# Changing a nanobody against a Fusarium enoyl-CoA hydratase

Target, enoyl-CoA hydratase from the Fusarium solani species complex: MDPPKFKNLTLEVVDGAIAIVTLRREFSANSLHPDLLIEWIAAMRWVIAVPEISVVVQTSAGKFFCTGMDFDNWPPPKDELAENMDSFIANFKVLNELLITCDKVLIAAVNGPCAGYGVTCLALYDLVYAVPSSYYFCPFLKWGFSAEGCSTLTFPQIMGHQKASALLLAGERMSAEELSAAGLITKVVGENSLMKDVMEVATRISRCPPGAPAATKNLMLTNNRERLLSINALECVVLRTRLHDPACQAAAAAFTERKKKRASNASRL

Starting nanobody (numbered sequentially, like the target): QVQLVESGGGLVQPGRSLRLSCAASGYNIMGDVSAWYRQAPGKQRELVASIEIFGELFYADSVKGRFTISRDNGKNTVYLQMNSLKPEDTAVYYCNVDDDDYWGQGTQVTVSS

Structure prediction before any mutation:
């Protein structure tokens, strides 16, 4: 089995049945650079098209799992703003659709902290295993954004409106144990045993009779898939409106400018 | 509410070390900007070191290689290890979290022979 090669992630197949997708932009804390997003979509499409693969494991290299939108060059120049944002949102919607409609068992192996989409995407996986040192926050409102990744539906479903609001409205940070108690994380595992524990589960699922895991997963999602697809589309429409709002652009620019000022003070001395 | 309590300051001779601590309560500091600033008499407050929201470390050129900022998740505490102290490091040191939103009351560091 010869999976495609990528620059910003690796895709490997274990025992012909388990795909491991590893994000590899550790220098930016695995933020969603447009190229990474395109490659992630391509990796998922390839995996979905291989009938022998029954389990997908999502993990990341380095200290962080995923930190959401890449702010290194935000906002883009004004004359490129609409095209760059619309393209990013369109690809973002596609990635979510692939996760929502996937019949294979999706396992997230959370190797470190998550921010933004790094948190919200976890609810689109079937199983989530996390290291104890991981922490989780959704700073959408701090940057003037609206919530995404279907979290406006999934987080209230999983943890109730009040805990979802702590993440999505108050921007509060939560520990792996708090999210395990809330139901987003399946189990907190040992710091140095994450991939061993995840691969044990993945192997057990991959050895089930063909079609059996998908049949149960499809039944579990019968009442929610269309809702997830609908909320994904609605969230992307609302997010597009937020990203084009001058107040949102100013808030994001101020955040980036304060970071550059701190970096400049270090460089100047 | 949110409280930041600095400790570890004092009077030391040039070339010695100090470790400053900033214990936070009422606020979880993981995944936010954590910083140490200092202000010498008659001067403006200046950045000493920061841990950026996604883990990047910035240091003022005057302290680079001598000071180390770190964070302990379990203790909700930010540290500044200050080695090879010089008289020009004399200042009140302030802990800052959530960008410019929360500040400690400061701890005095005096480097004098």
């Amino acid at each position: 089995m010869d999976p495609p090669k990528f620059k910003n992630l690796t895709l490997e197949v274990v025992d012909g049945a388990i795909a491991i997708v590893t994000l590899r932009r550790e220098f930016s804390a695995n933020s969603l650079h447009p190229d990474l997003l395109i490659e992630w979509i391509a990796a998922m499409r390839w995996v979905i098209a291989v009938p022998e693969i029954s389990v997908v494991v999502q993990t990341s290299a380095g200290k962080f799992f995923c930190t959401g939108m890449d702010f290194d060059n935000w906002p883009p120049p004004k004359d490129e703003l609409a095209e760059n944002m619309d393209s990013f949102i369109a690809n973002f919607k596609v990635l979510n659709e692939l996760l929502i409609t996937c019949d294979k068992v999706l396992i997230a192996a959370v190797n470190g902290p998550c921010a933004g989409y790094g948190v919200t995407c976890l609810a689109l996986y079937d199983l989530v295993y996390a290291v104890p040192s991981s922490y989780y926050f959704c700073p959408f409102l701090k940057w003037g954004f609206s919530a995404e990744g279907c979290s406006t539906l999934t987080f209230p479903q999983i943890m109730g409106h009040q805990k979802a609001s702590a993440l999505l409205l108050a921007g509060e940070r939560m520990s792996a144990e708090e999210l395990s108690a809330a139901g987003l994380i399946t189990k907190v595992v040992g710091e140095n045993s994450l991939m061993k524990d995840v691969m044990e589960v993945a192997t057990r699922i991959s050895r089930c009779p063909p079609g059996a895991p998908a049949a149960t997963k499809n039944l579990m999602l019968t009442n929610n898939r269309e809702r997830l697809l609908s909320i994904n589309a609605l969230e992307c429409v609302v997010l597009r409106t937020r990203l084009h709002d001058p107040a949102c652009q100013a808030a994001a620019a101020a955040f980036t400018e304060r970071k550059k000022k701190r970096a400049s003070n270090a460089s100047r001395l | 509410q949110v409280q930041l309590v600095e400790s570890g300051g004092g009077l030391v001779q040039p070339g010695r070390s100090l470790r400053l601590s900033c214990a936070a309560s009422g606020y979880n500091i993981m995944g936010d900007v954590s910083a140490w600033y200092r202000q010498a008499p008659g001067k403006q407050r200046e950045l000493v070191a920061s841990i950026e929201i996604f883990g990047e470390l910035f240091y003022a050129d005057s302290v680079k290689g001598r000071f180390t900022i770190s964070r302990d998740n379990g203790k909700n505490t930010v540290y500044l290890q200050m080695n090879s102290l010089k008289p020009e490091d004399t200042a009140v040191y302030y802990c800052n979290v959530d960008d410019d939103d929360y500040w400690g009351q400061g701890t005095q560091v005096t480097v004098s022979s």

All structures and binding effects described here come from computational prediction rather than measurement.

## G31P and E56N

The first variant puts proline at G31 in CDR1, which lies loosely against target Y135, F137 and R173, and asparagine at E56 in CDR2, which forms a salt bridge with target K259. It is expected to be a far weaker binder than the starting sequence, which remains the parent. No reliable binding arrangement emerges. Proline restricts the backbone and asparagine removes a charge, so either could be responsible.

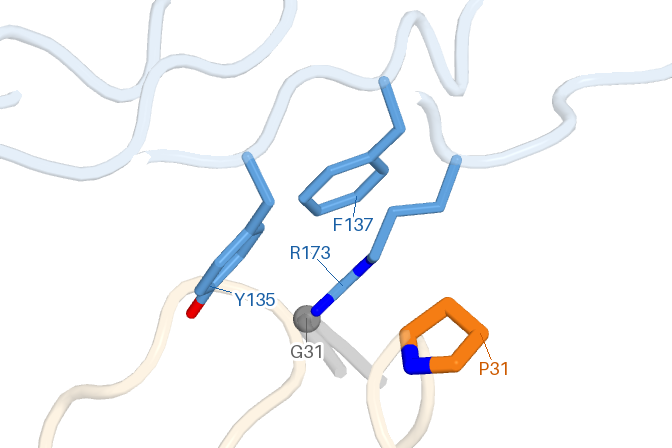
G31P near target Y135, F137 and R173, with the old side chain gray, the new one orange and target residues blue. Dashes in these pictures mark polar contacts in a single prediction; the text counts only contacts that most of the models share.

## E52R, F58M and Y59V

These changes all fall in CDR2. E52 pairs with target R262, F58 rests against target K259, R262, A263 and A266, and Y59 grazes A266. Computed binding goes down sharply, and the variant is dropped. The model cannot place it with confidence. A plausible cause is E52R, which turns an attraction to R262 into a repulsion.

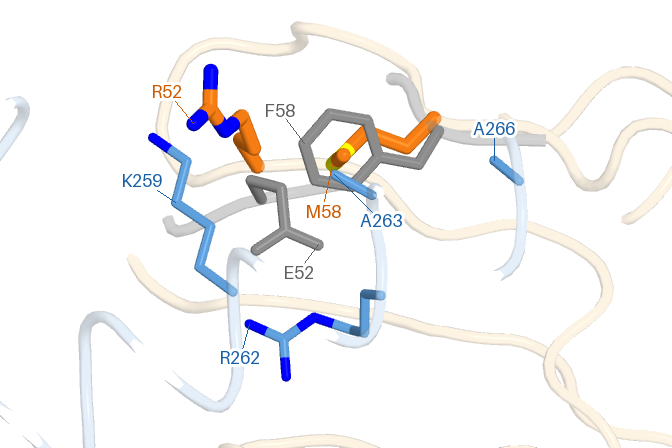
F58M and E52R, overlaid on the parent's pose, with target K259, R262, A263 and A266.

## V33I and D99N

V33 in CDR1 touches target R262, while D99 in CDR3 forms salt bridges with target R258 and R262. Changing both is predicted to be tolerated, with no clear gain, so the parent sequence stays. I33 now contacts target F255. N99 also reaches F255 and keeps both arginines through hydrogen bonds, which may offset the missing charge. Binder D32 loses its salt bridge to target K142.

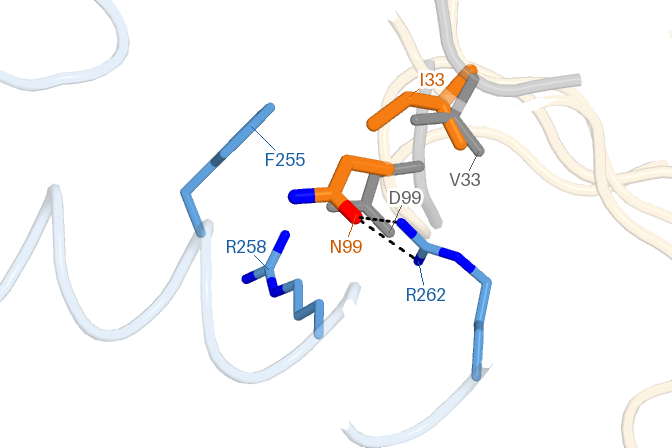
D99N and V33I beside target F255, R258 and R262.

## E52S and I53V

This variant shortens two CDR2 neighbors: E52, the partner of target R262, and I53, which sits against target F137 and F255. The pair is predicted to be severely damaging and is not kept. The nanobody finds no dependable position, perhaps because serine cannot form the salt bridge and valine fills less space beside the aromatic rings.

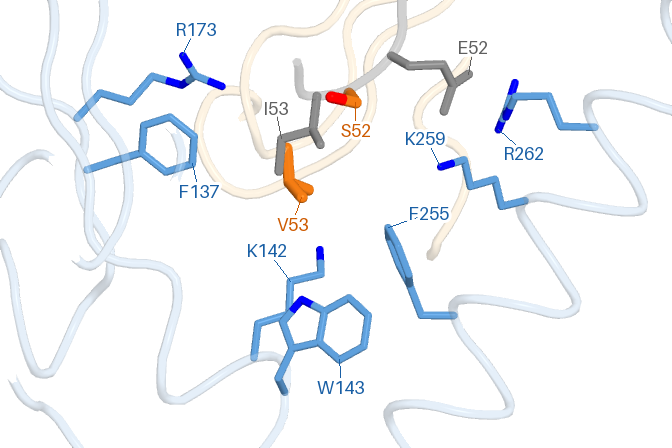
I53V and E52S with target residues including F137, F255 and R262.

## Y27A and F58D

Y27 in CDR1 only brushes target R173, whereas F58 covers the target stretch from K259 to A266. Replacing them is predicted to destabilize the complex greatly, leaving the parent sequence in place. There is no trustworthy structure to inspect. Aspartate might seem suited to lysine and arginine, but it is a poor substitute for a ring lying against alanines and the nonpolar stems of those side chains.

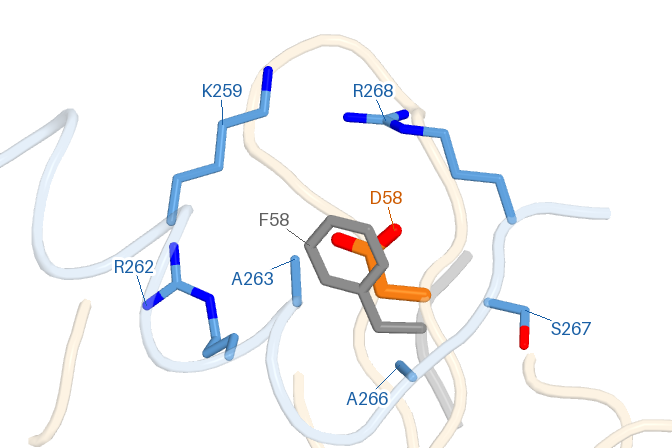
F58D facing target K259, R262, A263 and A266.

## M30W and D98W

Tryptophan replaces both M30 in CDR1, which contacts target Y135 and hydrogen-bonds through its backbone to target R173, and D98 in CDR3, which pairs with target K142. Computed binding is essentially unchanged, and neither change is adopted. W30 leans on R173, W98 hardly reaches K142, and binder I53 gains contact with K142. The new packing may roughly balance the lost polar bonds.

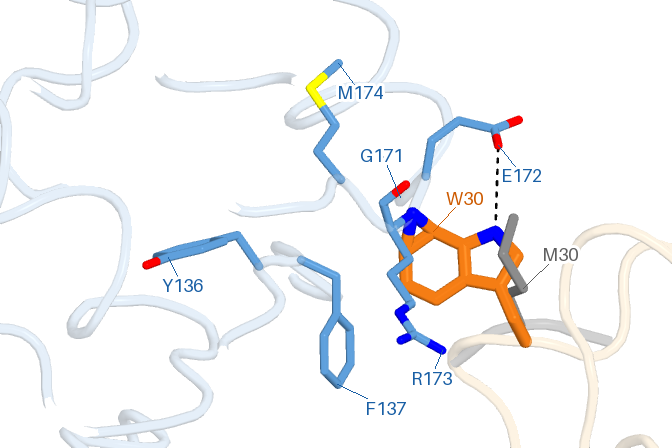
M30W near target F137, E172 and R173, with the parent overlaid on the variant's pose.

## N28Q, F54R and D98E

N28 in CDR1 skims target R173, F54 in CDR2 rests on target T67, and D98 bridges to target K142. Together, the changes are predicted to boost binding, and this variant becomes the parent sequence.

Q28 remains peripheral. R54 contacts target A29 and S31 and hydrogen-bonds to target T67 and the M69 backbone, although it lies near the like charge of target K259. The longer E98 switches to target R258 and R262, while binder D99 takes over K142 and binder D32 lets go of it. Arginine donates hydrogen bonds that phenylalanine cannot, which probably helps, but the gain belongs to the changes as a group.

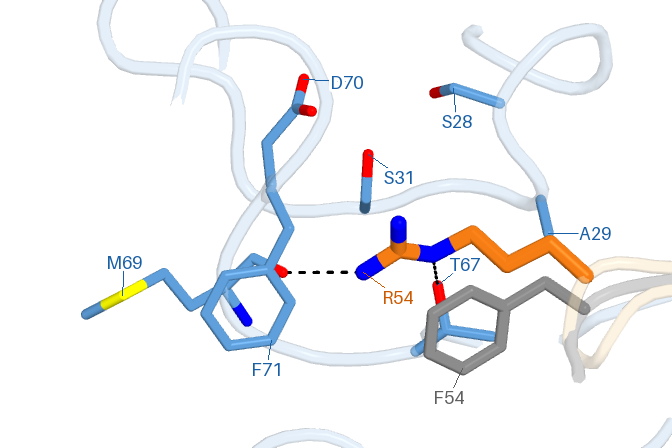
F54R among target A29, S31, T67 and M69.

## Y27L, G31Y and D99S

Y27 and G31 have only glancing contacts around target R173, while D99 now forms salt bridges with target K142 and R173. This combination is expected to be a much weaker binder and is discarded. Its placement is uncertain. Tyrosine may not fit the space left by glycine, and serine gives up the charge that attracts those basic residues.

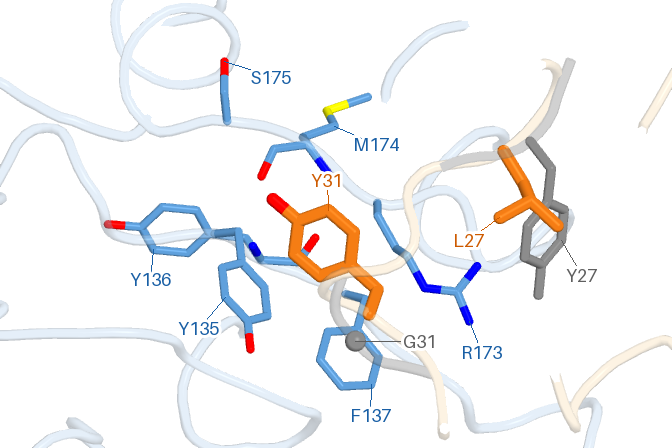
G31Y and Y27L, overlaid on the parent's pose, near target Y135, F137 and R173.

## M30Q, E52S and I53L

M30 lies against target Y135 and R173, E52 contacts target K259 and pairs with R262, and I53 meets target F137 and F255. Changing all three is predicted to diminish binding drastically, so the parent sequence is retained. No convincing complex forms in the model. E52S has now appeared in two such variants, suggesting that this charge matters, though I53 changes in both too.

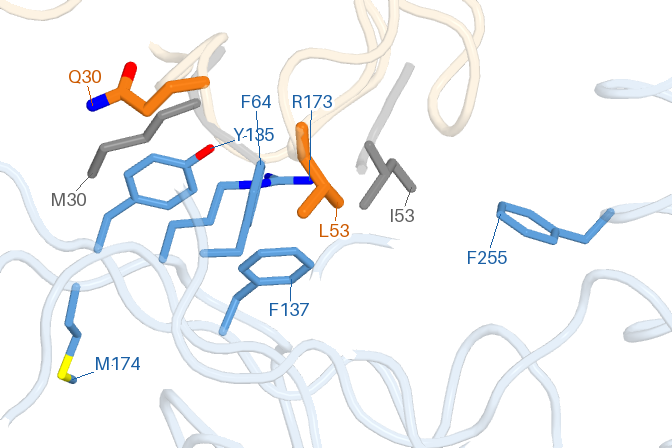
M30Q and I53L, overlaid on the parent's pose, with target Y135, F137, R173 and F255.

## M30L and L57F

Here leucine replaces M30, the contact for target Y135 and R173, and phenylalanine replaces L57 in CDR2, which touches target L269. Computed binding goes down steeply, and the variant is set aside. F57 still meets L269. L30 keeps contact with R173 but loses Y135 and the backbone hydrogen bond. W30 gave up the same contacts in a tolerated variant, so these losses do not readily explain the drop.

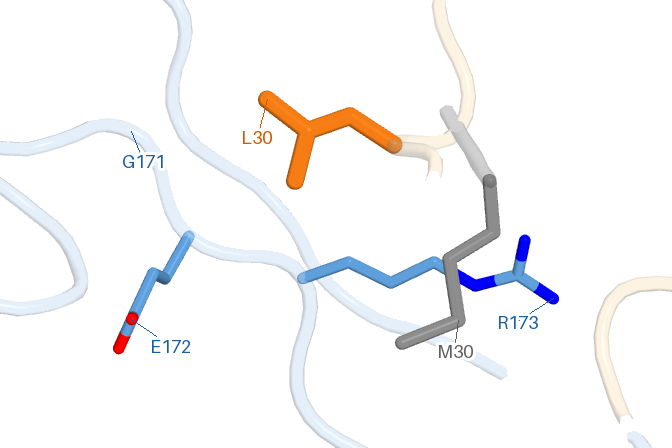
M30L beside target G171, E172 and R173, with the parent overlaid on the variant's pose.

## M30K and E56D

This variant makes position 30, next to target R173, positive. It also shortens E56, which pairs with target K259, touches target R268 and lies near the like charge of target D72. The changes are predicted to be highly damaging and are not carried forward. No credible binding mode appears. Lysine may repel R173, and aspartate may fall short of K259.

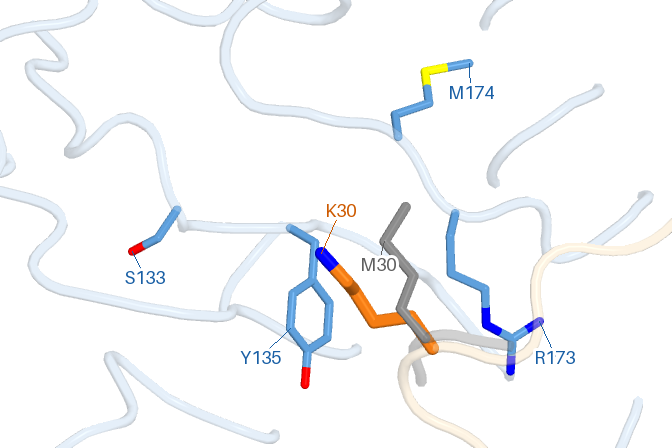
M30K near target S133, Y135, R173 and M174.

## G31S and R54Q

Binder G31 sits lightly beside target Y135, F137 and R173. R54 contacts target A29 and S31 and hydrogen-bonds to T67 and the M69 backbone. The variant is expected to be a weaker binder, so the parent sequence stands.

The new serine touches target F137, and Q54 preserves the hydrogen bonds but no longer reaches target A29 or S31. Binder D32 regains target K142, while M30 loses target Y135 and E52 loses target K259. Reduced packing may therefore account for the decline.

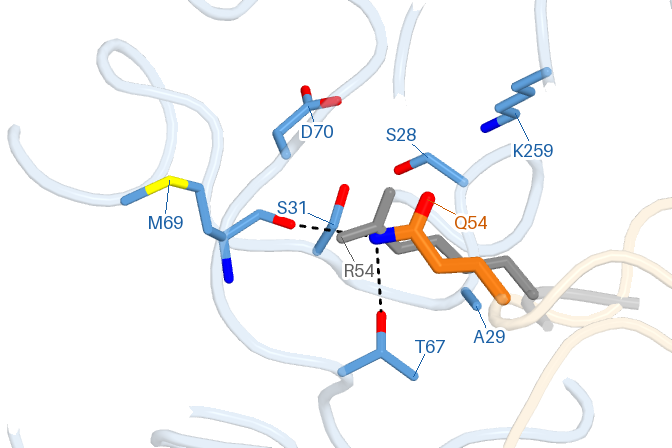
R54Q with target A29, S31, T67 and M69.

## Q28Y and V33W

Aromatic rings enter CDR1 in place of Q28, at the fringe of target R173, and V33, which touches target R262. They are predicted to destabilize the complex severely and are left behind. The model settles on no clear arrangement. Since isoleucine at 33 belonged to a tolerated variant, tryptophan may simply be too large there.

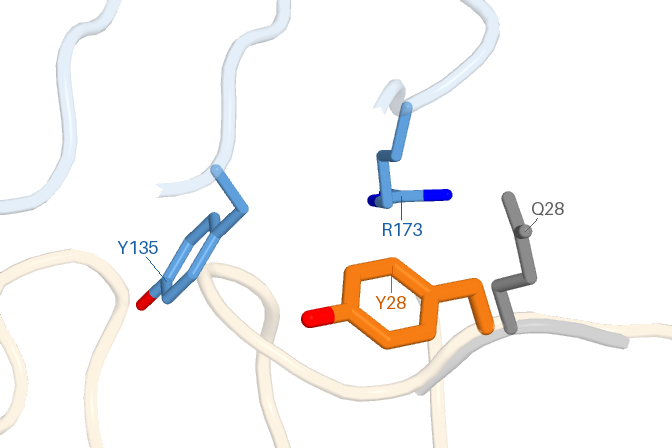
Q28Y, overlaid on the parent's pose, beside target Y135 and R173.

## G55D, F58I and D100E

G55 in CDR2 grazes target F64, F58 lies across target K259, R262, A263 and R268, and D100 in CDR3 has no lasting target contact. This set is predicted to be advantageous and becomes the new parent sequence.

The nanobody shifts on the target. D55 pairs with target K63 and rests against F64, I58 holds on to R262 and A263, and E100 contacts target R258 and pairs with R262. Binder D32 and E98 gain salt bridges to target K142 and R173, respectively, while I53 leaves target F137 and L57 leaves target L269. Better charge pairing with this basic surface likely outweighs the lost packing.

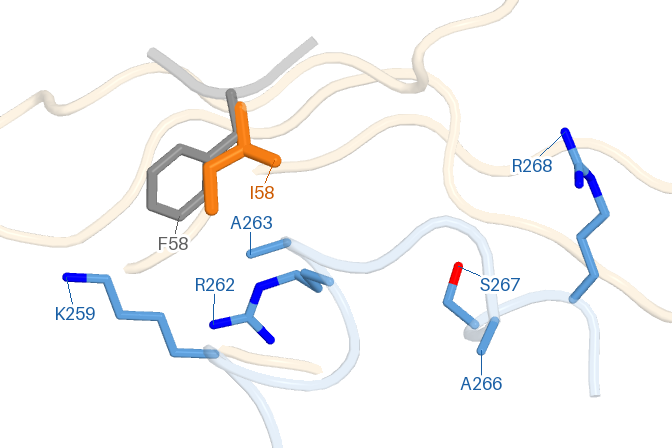
F58I facing target K259, R262, A263 and R268.

## Y27E, D55Q and E56Y

In this parent, Y27 hydrogen-bonds to target R173, D55 pairs with target K63, and E56 pairs with target K259. Replacing them is predicted to diminish binding greatly, and the variant goes no further. Its position on the target is unresolved. Removing neighboring acids from CDR2 probably costs more than a glutamate near R173 can return.

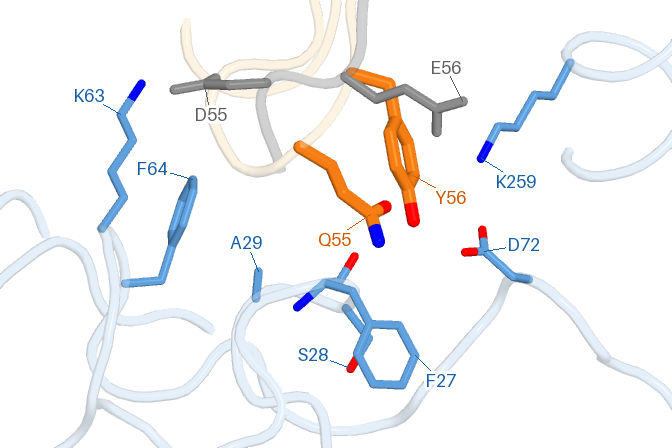
D55Q and E56Y, overlaid on the parent's pose, near target K63, F64, D72 and K259.

## Y27I and Y59V

Two tyrosines become branched aliphatic residues: Y27, which rests against and hydrogen-bonds to target R173, and Y59, which has no persistent target contact. Computed binding goes up, making this the parent sequence. I27 only skims R173, and V59 stays clear of the target, so their contacts do not explain the gain. An indirect effect on loop shape is possible.

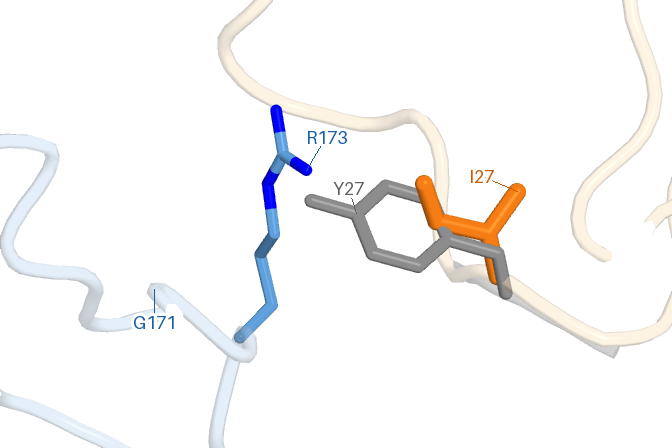
Y27I beside target G171 and R173.

## R54Y and D99Y

R54 now contacts target S28 and A29 and forms a salt bridge with target D72, while D99 pairs with target R258 and R262. With tyrosine at both positions, the nanobody is expected to be a far weaker binder, and the parent sequence is kept.

Y54 meets target A29, F64, T67 and A115, and Y99 meets target K142 and F255. Each also hydrogen-bonds to the target backbone. However, their salt bridges are gone, binder D32 loses K142, and E98 abandons target R173 for R258 and R262. The added aromatic contacts apparently cannot compensate for the disrupted charge network.

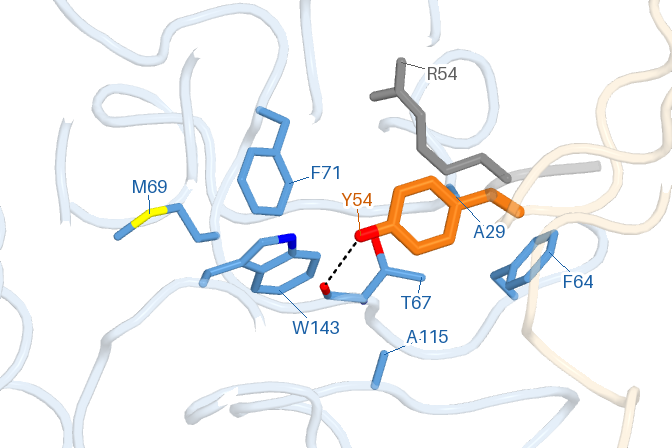
R54Y among target A29, F64, T67 and A115.

## The resulting design

The best design overall carries Y27I, N28Q, F54R, G55D, F58I, Y59V, D98E and D100E. Its interface is modelled with confidence, and it is expected to be a much stronger binder than the starting nanobody.

Final sequence: QVQLVESGGGLVQPGRSLRLSCAASGIQIMGDVSAWYRQAPGKQRELVASIEIRDELIVADSVKGRFTISRDNGKNTVYLQMNSLKPEDTAVYYCNVEDEDYWGQGTQVTVSS

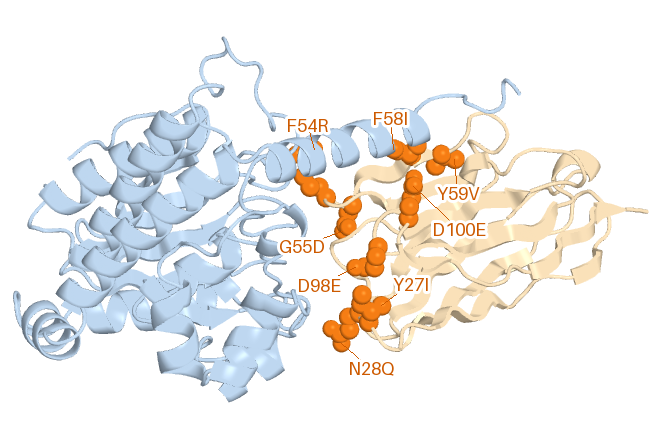
The final complex, with the target pale blue, the nanobody pale orange and the changed side chains as orange spheres.

## What this target wants from a binder

The predictions favor an acidic binding surface spread across all three CDRs. Binder D32 pairs with target K142, D55 with K63, E56 with K259 and E98 with R173, while E52, D99 and E100 gather around the helix bearing R258 and R262. Position 54 is the exception: a long, positive arginine suits the target loops around A29 and D72.

Between the charges, the predictions favor moderately sized nonpolar side chains. Binder M30 lies against target Y135 and R173, I53 against F71 and F255, and V33, framework L47 and I58 around R262. The backbones of binder Q28 and M30 add hydrogen bonds to R173.

The models argue against removing or reversing the CDR2 acids, replacing G31, putting tryptophan at 33 or aspartate at 58, and trading the charges at 54 and 99 for aromatic rings. No replacement for M30 appears in a variant with better predicted binding. Because every variant combines several changes, these preferences are inferences, and the case for any single residue remains tentative.